Tuning a minibinder against a spore coat protein U domain

The target is a spore coat protein U domain-containing protein from Agaricomycetes.

Target sequence: MQLPFSTAIGILAAFSAVATPVAAQSCPQAAQFGVVIVSPTTLSPGDTFTVNANFTCAAQLGVNPQYTDYYIEVPVNNNGHEPPILLARRTLDASSATPLLDSFTMQLPYAYYFANTGYVVMLETTYPVTGTNGSPYSVVGGVEAPITITNI

Starting binder: MRRSLDGISVEVVSAELVSEDEARVKLRIKKGDDVYEVEVDVYIEDGSLSSDIVFAIAETVQEKFGDPKFIRGRPYVYYDDDEVEVEVEVEVYF

Backbone model:
């Protein structure tokens, strides 16, 4: 019985190795590029609205944003082939210990909007991925929040 | 056509339900004469972008064609007439 240290190491390693990655179980893959919420969701040109984005699950899933870009666009059934309207390009302060959030307020741009059109606020998230030889490259993915545009 | 600026193209070969809210999507990823197929299981949410497809494309490009400088993907997975539809818009730069 001269190796209680070896037994204790085995027990400590087993307990330490059992720590499940809680973040992977609680974050859906749909949040990998962030989550975006717009308020209010019914807008007219010139109306003030707020965009809130949450990157906490993105970071837990291994996406650490370098750039975030916000657009208005028609991603589905774009009959008029409407181009995206850039709202903002933003960076995140990754040094925060709190949830990784972004928020900004602006006015809906004056533009030609069509009735019965599936407008969204699109959040595109650009993040670095380690390449096979250690050099990073960029991956961009997105998430969206539907809006309704009136008085057009 | 923005999805193949550097000669990368992506085609959806099939999409089949594996559960009520998940589909198995087969993609064909091409560069020149090189063709690779990959399967990915994805969450179905109407009007939502599929991060799983973006990741599958990035992994395949990196493994088969070498490290790009940039990948941008806009894949959608949704229902149309009770069938799974997949639309893929992707840009790859080397």
């Amino acid at each position: 019985m001269q190796l209680p240290f070896s037994t204790a190491i085995g027990i400590l390693a087993a307990f330490s190795a059992v720590a499940t990655p809680v973040a992977a179980q609680s974050c859906p893959q749909a949040a990998q590029f962030g989550v975006v919420i717009v308020s209010p969701t019914t807008l007219s040109p010139g109306d003030t609205f707020t965009v809130n984005a949450n990157f906490t699950c993105a970071a837990q899933l291994g996406v650490n944003p370098q750039y975030t870009d916000y657009y208005i666009e028609v991603p589905v059934n774009n009959n008029g082939h409407e181009p995206p309207i850039l709202l903002a390009r933003r960076t995140l302060d990754a040094s925060s210990a709190t949830p990784l959030l972004d928020s900004f307020t602006m006015q809906l741009p004056y533009a030609y909007y069509f009735a019965n059109t599936g407008y969204v606020v699109m959040l595109e998230t650009t993040y670095p991925v380690t390449g096979t030889n250690g050099s990073p490259y960029s991956v961009v993915g997105g998430v969206e929040a539907p809006i309704t545009i009136t008085n057009i | 056509m923005r999805r193949s600026l550097d000669g990368i193209s992506v085609e959806v070969v099939s999409a089949e339900l594996v559960s009520e809210d998940e589909a198995r999507v087969k993609l064909r990823i091409k560069k020149g004469d090189d063709v690779y197929e990959v399967e990915v299981d994805v969450y179905i949410e109407d009007g939502s972008l599929s991060s799983d497809i973006v990741f599958a494309i990035a992994e395949t490009v990196q493994e088969k064609f070498g490290d790009p400088k940039f990948i941008r993907g806009r894949p959608y997975v949704y229902y149309d007439d009770d069938e799974v539809e997949v639309e893929v818009e992707v840009e790859v730069y080397f």

Every structure and outcome here is a computed prediction, untested by experiment.

Would you expect the binder substitutions S48E and V77I to loosen its hold on the target?

Result: Yes, the predicted hold loosens. Neither position had a steady contact, but Glu48 brings negative charge near the target's Glu144, plausibly repelling it. The binder shifts, and its Leu49 leaves the target's Met122 and Gly142. The starting design remains the current lead.

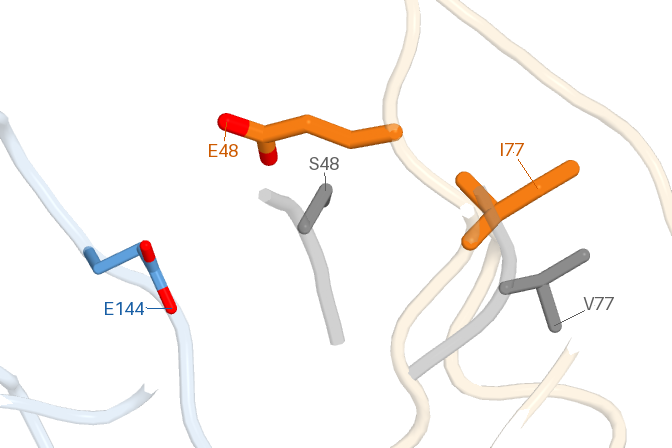
S48E and V77I with target Glu144; old side chains are gray, new ones orange and target residues blue. Each close-up shows one of several predicted models, with close polar atoms joined by dashes; the text counts only contacts that most of the models share.

Is the I71Y, G73A variant worth synthesizing, if the goal is tighter predicted binding?

Result: No, it is predicted to bind far worse. In the current lead, both positions pair strand to strand with the target, through backbone hydrogen bonds to its Ser138 and Val140. The variant has no reliable placement; added bulk may disturb that pairing.

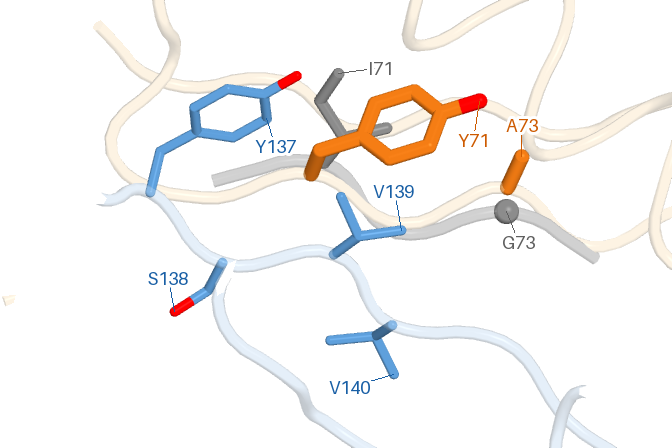
I71Y and G73A laid onto the earlier pose, with target Tyr137 to Val140.

Would one anticipate a drop in predicted binding with V54E and G73E?

Result: Yes, much weaker binding is predicted, and the binder cannot be placed with confidence. Its Val54 rested against the target's Phe33, an aromatic surface probably ill suited to a charge, while glutamate at binder position 73 may crowd the paired strands.

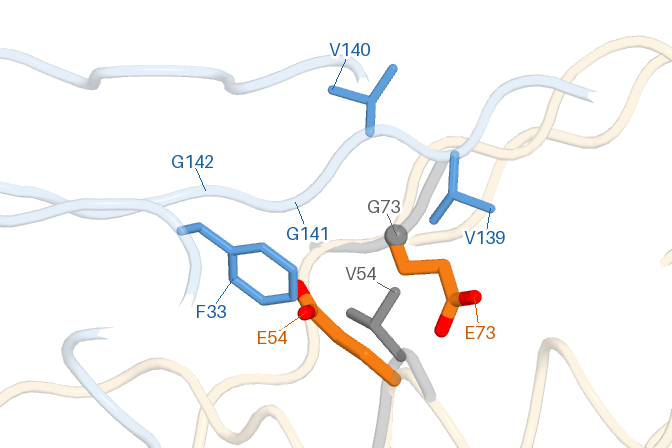
V54E and G73E with target Phe33 and Val139 to Gly142.

Imagine the current lead with only R72Y and G73Y changed. How would its computed affinity compare?

Result: Predicted affinity is far lower, again without a trustworthy pose. Tyrosine cannot reproduce the salt bridge from binder Arg72 to target Glu124, and a ring may not fit where Gly73 sat.

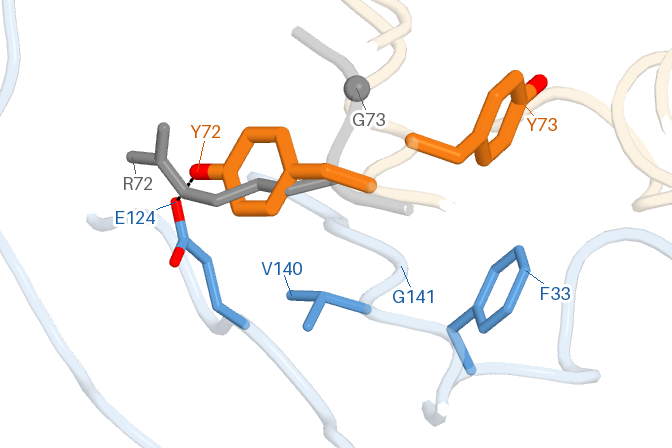
R72Y and G73Y with target Phe33, Glu124, Val140 and Gly141.

Are Y43A and F55M expected to make the binder stickier?

Result: Yes, it is modelled as stickier and becomes the current lead. In the binder's first helix, Phe55 only grazed the target's Gln32 and Tyr127, whereas Met55 settles against Tyr127, perhaps because it is flexible. Position 43 makes no steady contact either way, though its contribution cannot be excluded.

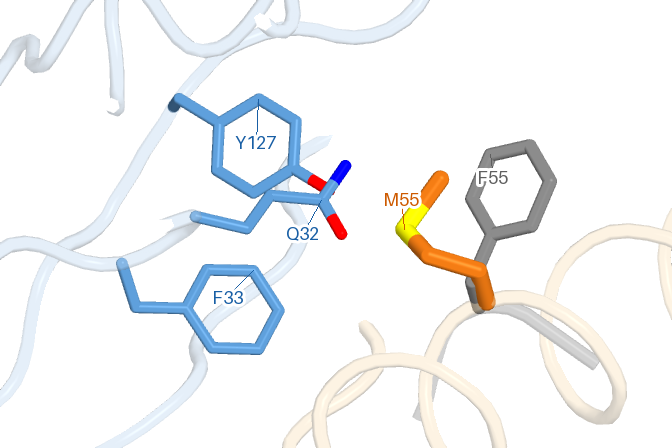
F55M with target Gln32, Phe33 and Tyr127.

Do D52E and I71V give better predicted affinity than the current lead has?

Result: Yes, computed affinity improves, and both are kept. Binder Glu52 lies against target Gln29 as aspartate did, and Val71, still a strand-friendly branched residue, retains the backbone bonds to target Ser138 and Val140. These unchanged contacts do not explain the gain.

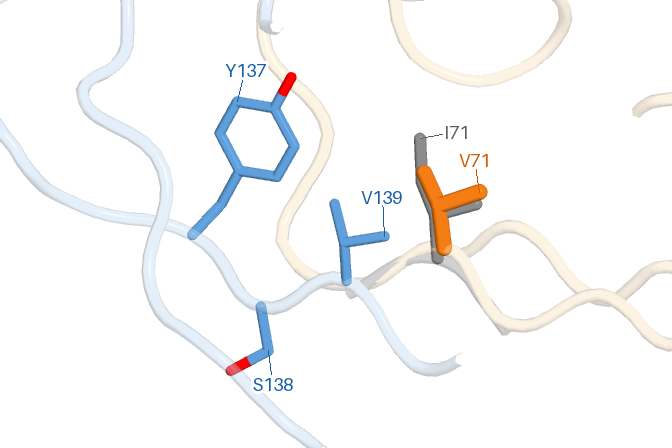
I71V with target Tyr137, Ser138 and Val139.

Would you expect L49T and M55I to loosen the hold?

Result: Yes, a looser hold is predicted, with a shifted pose. In a binder loop, Leu49 covered the target's Met122 and Gly142 to Glu144; the smaller threonine reaches only Gly142, hydrogen bonding to its backbone. Binder Ile55 trades target Tyr127 for Phe33. The lost nonpolar contact seems to outweigh the new bond.

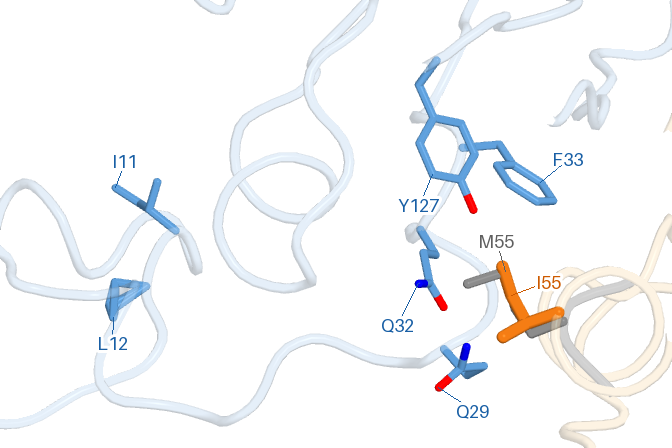
M55I with target residues including Gln32, Phe33 and Tyr127.

If tighter predicted binding is the goal, is S51I with F70L worth making?

Result: No, it is expected to bind far worse. Binder Ser51 hydrogen bonded to the target's Gln32 and Gln29 backbone; isoleucine touches target Phe15 but has no hydroxyl to make those bonds. Binder Leu70 meets target Ser138 instead of Val140, and the pose moves. Either loss could matter.

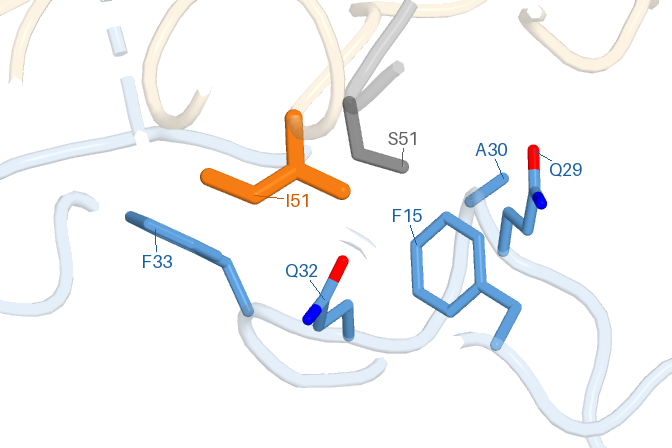
S51I with target Phe15, Gln29, Ala30, Gln32 and Phe33.

Is the G73A, D81G variant predicted to bind less well than the current lead?

Result: No, better binding is predicted, and it becomes the current lead. Binder Ala73 keeps the backbone bond to target Val140, while loop position 81 has no steady contact. Elsewhere, binder Ala58 gains target Val139 and binder Tyr76 loses target Glu144, so the cause is unclear. Since alanine fits here, suspicion for the second round's outcome falls on I71Y.

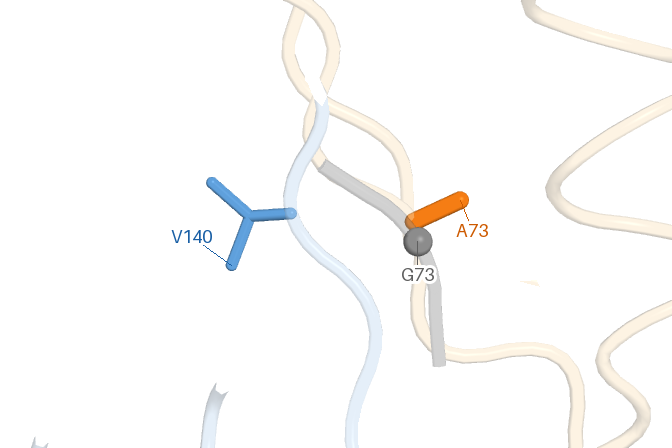
G73A with target Val140.

Imagine adding only G47F and L49Y. How would predicted affinity compare?

Result: Modelled affinity is lower. Binder Phe47 leans on target Glu144, which glycine merely brushed. Binder Tyr49 keeps target Met122 and Gly142 but exchanges Val143 for Gly141, and binder Arg74 loses Met122. Two rings may fit this loop less well than glycine and leucine.

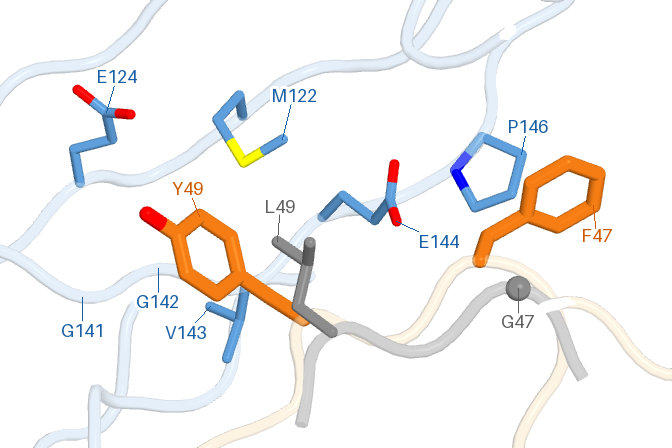
L49Y and G47F with target residues including Met122 and Gly141 to Glu144.

Is the binder expected to be stickier with D67S and R72N?

Result: No, it is predicted to be far less sticky. The binder's Asp67 nestled against target Gly131 and Thr132, hydrogen bonding to the latter's backbone and side chain; serine just skims target Asn133. Neutral Asn72 stays on target Val140 but forfeits the Glu124 salt bridge. The binder shifts, plausibly because two polar anchors are gone.

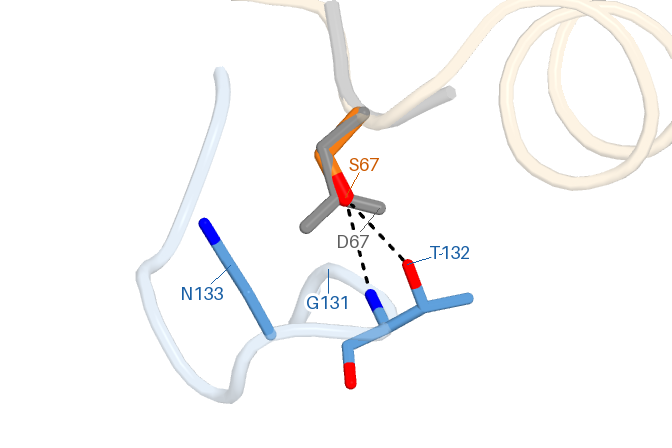
D67S with target Gly131, Thr132 and Asn133, the old binder laid onto the new pose.

Do E52D and Q62R improve on the current lead's modelled affinity?

Result: No, computed affinity is poorer. Binder Asp52 gains a hydrogen bond to target Gln29. However, binder Gln62 bonded to the target's Tyr137 and Thr130 backbone, while arginine simply lies against Thr132 and Tyr137. Glutamine's shorter reach and ability to both donate and accept bonds may suit this spot, though E52D also undoes part of an earlier improvement.

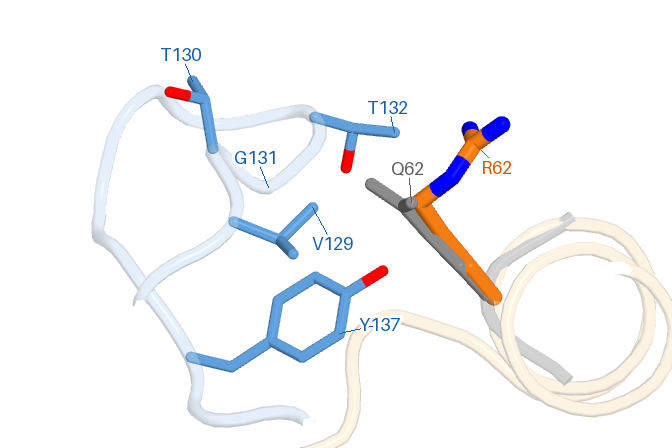
Q62R with target Val129 to Thr132 and Tyr137.

Would you expect D67Y and R72E to loosen the binder's grip?

Result: Yes, the predicted grip loosens greatly. Binder Tyr67 gives up target Thr132 but finds hydrogen bonds to the target's Gly131, Asn133 and Ser135. Binder Glu72 replaces the salt bridge with a like charge beside target Glu124. That repulsion may outweigh the new bonds, though neither substitution is tested alone.

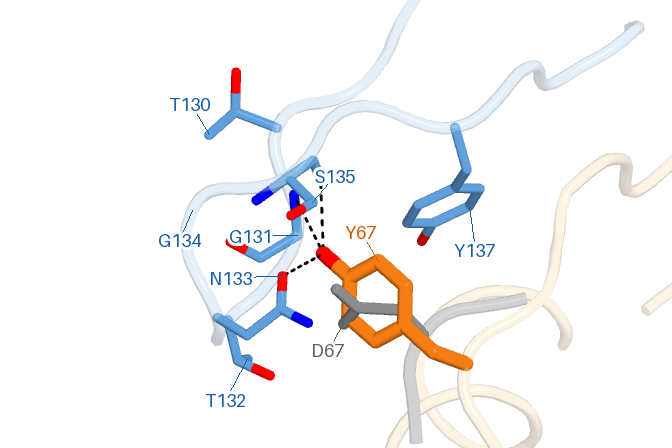
D67Y with target Thr130 to Ser135 and Tyr137.

Is R3E with L17R worth synthesizing, if the goal is tighter predicted binding?

Result: Probably not; predicted binding is about the same, and the current lead stays. Neither binder position steadily touches the target before or after, which likely explains why these charge changes matter so little.

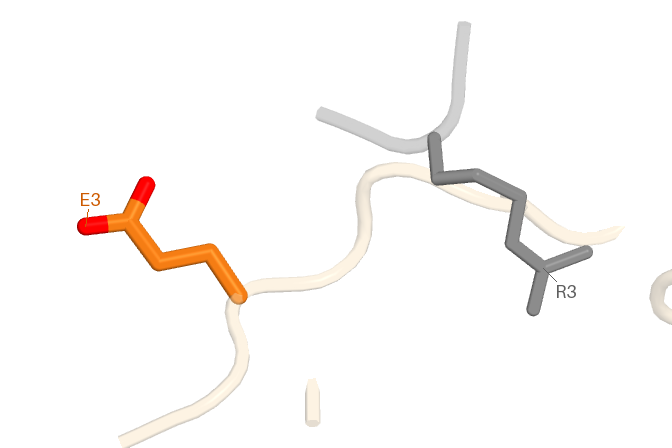
R3E, with the old binder laid onto the new pose and no target residue close enough to draw.

Would one anticipate a fall in computed binding strength from K69T and V71F?

Result: Yes, weaker binding is predicted. Both positions keep their backbone bonds, and binder Phe71 adds contact with target Val139. Yet binder Ala58 loses that same valine, and binder Ser51 loses its bond to target Gln32. The ring may push the helix aside, consistent with the earlier trouble when position 71 was tyrosine.

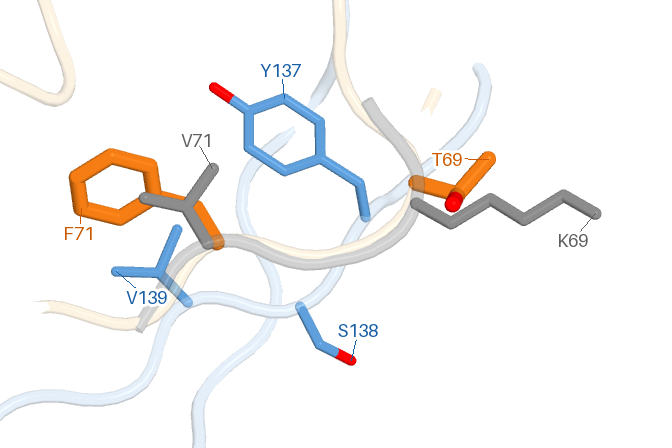
V71F and K69T with target Tyr137, Ser138 and Val139.

Imagine a version differing only by D34K and F70D. How would its modelled affinity compare?

Result: Expected affinity is far lower. Binder position 34 has no steady contact, but Phe70 covered target Val140, and aspartate hardly reaches the target's Tyr137 and Ser138. Binder Ser51 also lets go of target Gln32. As with leucine at position 70, uncovering Val140 is a likely cost.

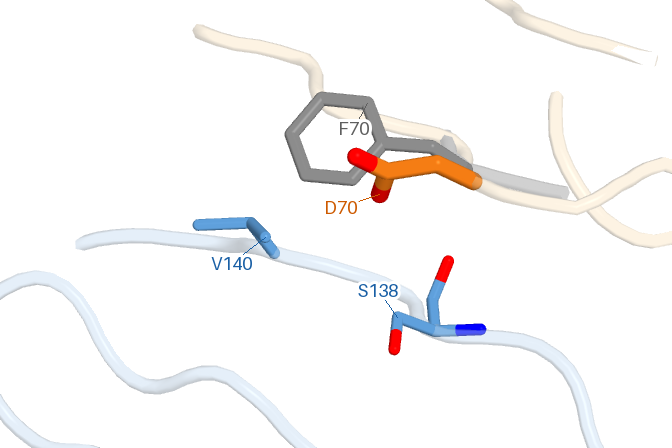
F70D with target Ser138 and Val140.

Are E52Y and A58F expected to make the binder stickier?

Result: No, it is modelled as far less sticky. Binder Tyr52 still meets target Gln29. Binder Ala58 touched just target Val139, whereas phenylalanine also reaches Phe33, Val140 and Gly141. But the binder moves, and its Leu49 loses the target's Met122, Gly142 and Val143, suggesting that the ring acts as a wedge.

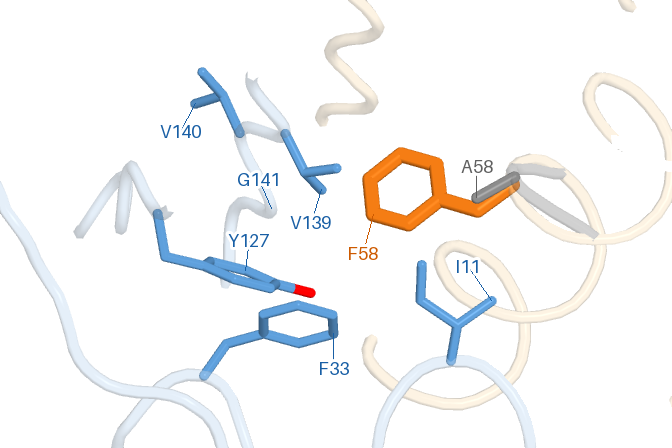
A58F with target residues including Phe33 and Val139 to Gly141, the old binder laid onto the new pose.

The best design overall is the one from the ninth round, carrying Y43A, D52E, F55M, I71V, G73A and D81G. Its interface is modelled confidently, and it is predicted to bind far better than the starting design.

Final binder: MRRSLDGISVEVVSAELVSEDEARVKLRIKKGDDVYEVEVDVAIEDGSLSSEIVMAIAETVQEKFGDPKFVRARPYVYYDGDEVEVEVEVEVYF

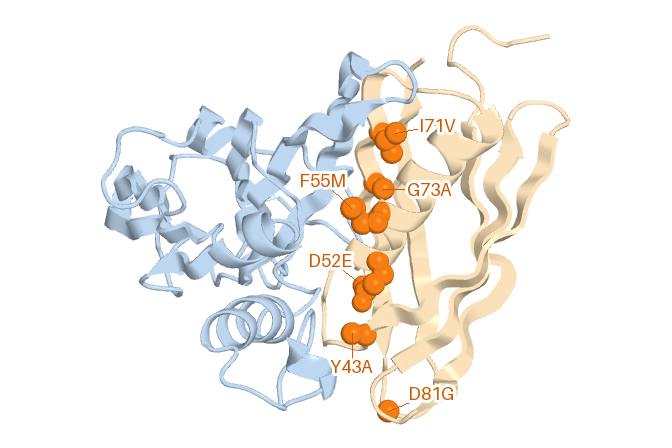
The whole final complex, target pale blue and binder pale orange, with side chains that differ from the start as orange spheres.

What does this target want from a binder? The predictions favor a strand at binder positions 69 to 73 that pairs with target Ser138 and Val140, with compact Val71 and Ala73, and with Phe70 covering Val140. They favor positive charge from binder Arg72 and Arg74 facing target Glu124, with Arg74 also reaching the target's Glu73.

Around that strand, they favor fitted nonpolar side chains: binder Leu49 on target Met122, Val54 on Phe33, Met55 on Tyr127 and little Ala58 on Val139. Hydrogen bonds complete the interface, from binder Ser51 to target Gln29 and Gln32, Gln62 to Thr130 and Tyr137, and Asp67 to Thr132.

Because substitutions came in pairs, individual preferences remain inferences. Still, the predictions argue against new acids near target Glu124 or Glu144, rings at binder positions 49, 58, 71 or 73, and giving up established polar bonds merely to touch more of the target.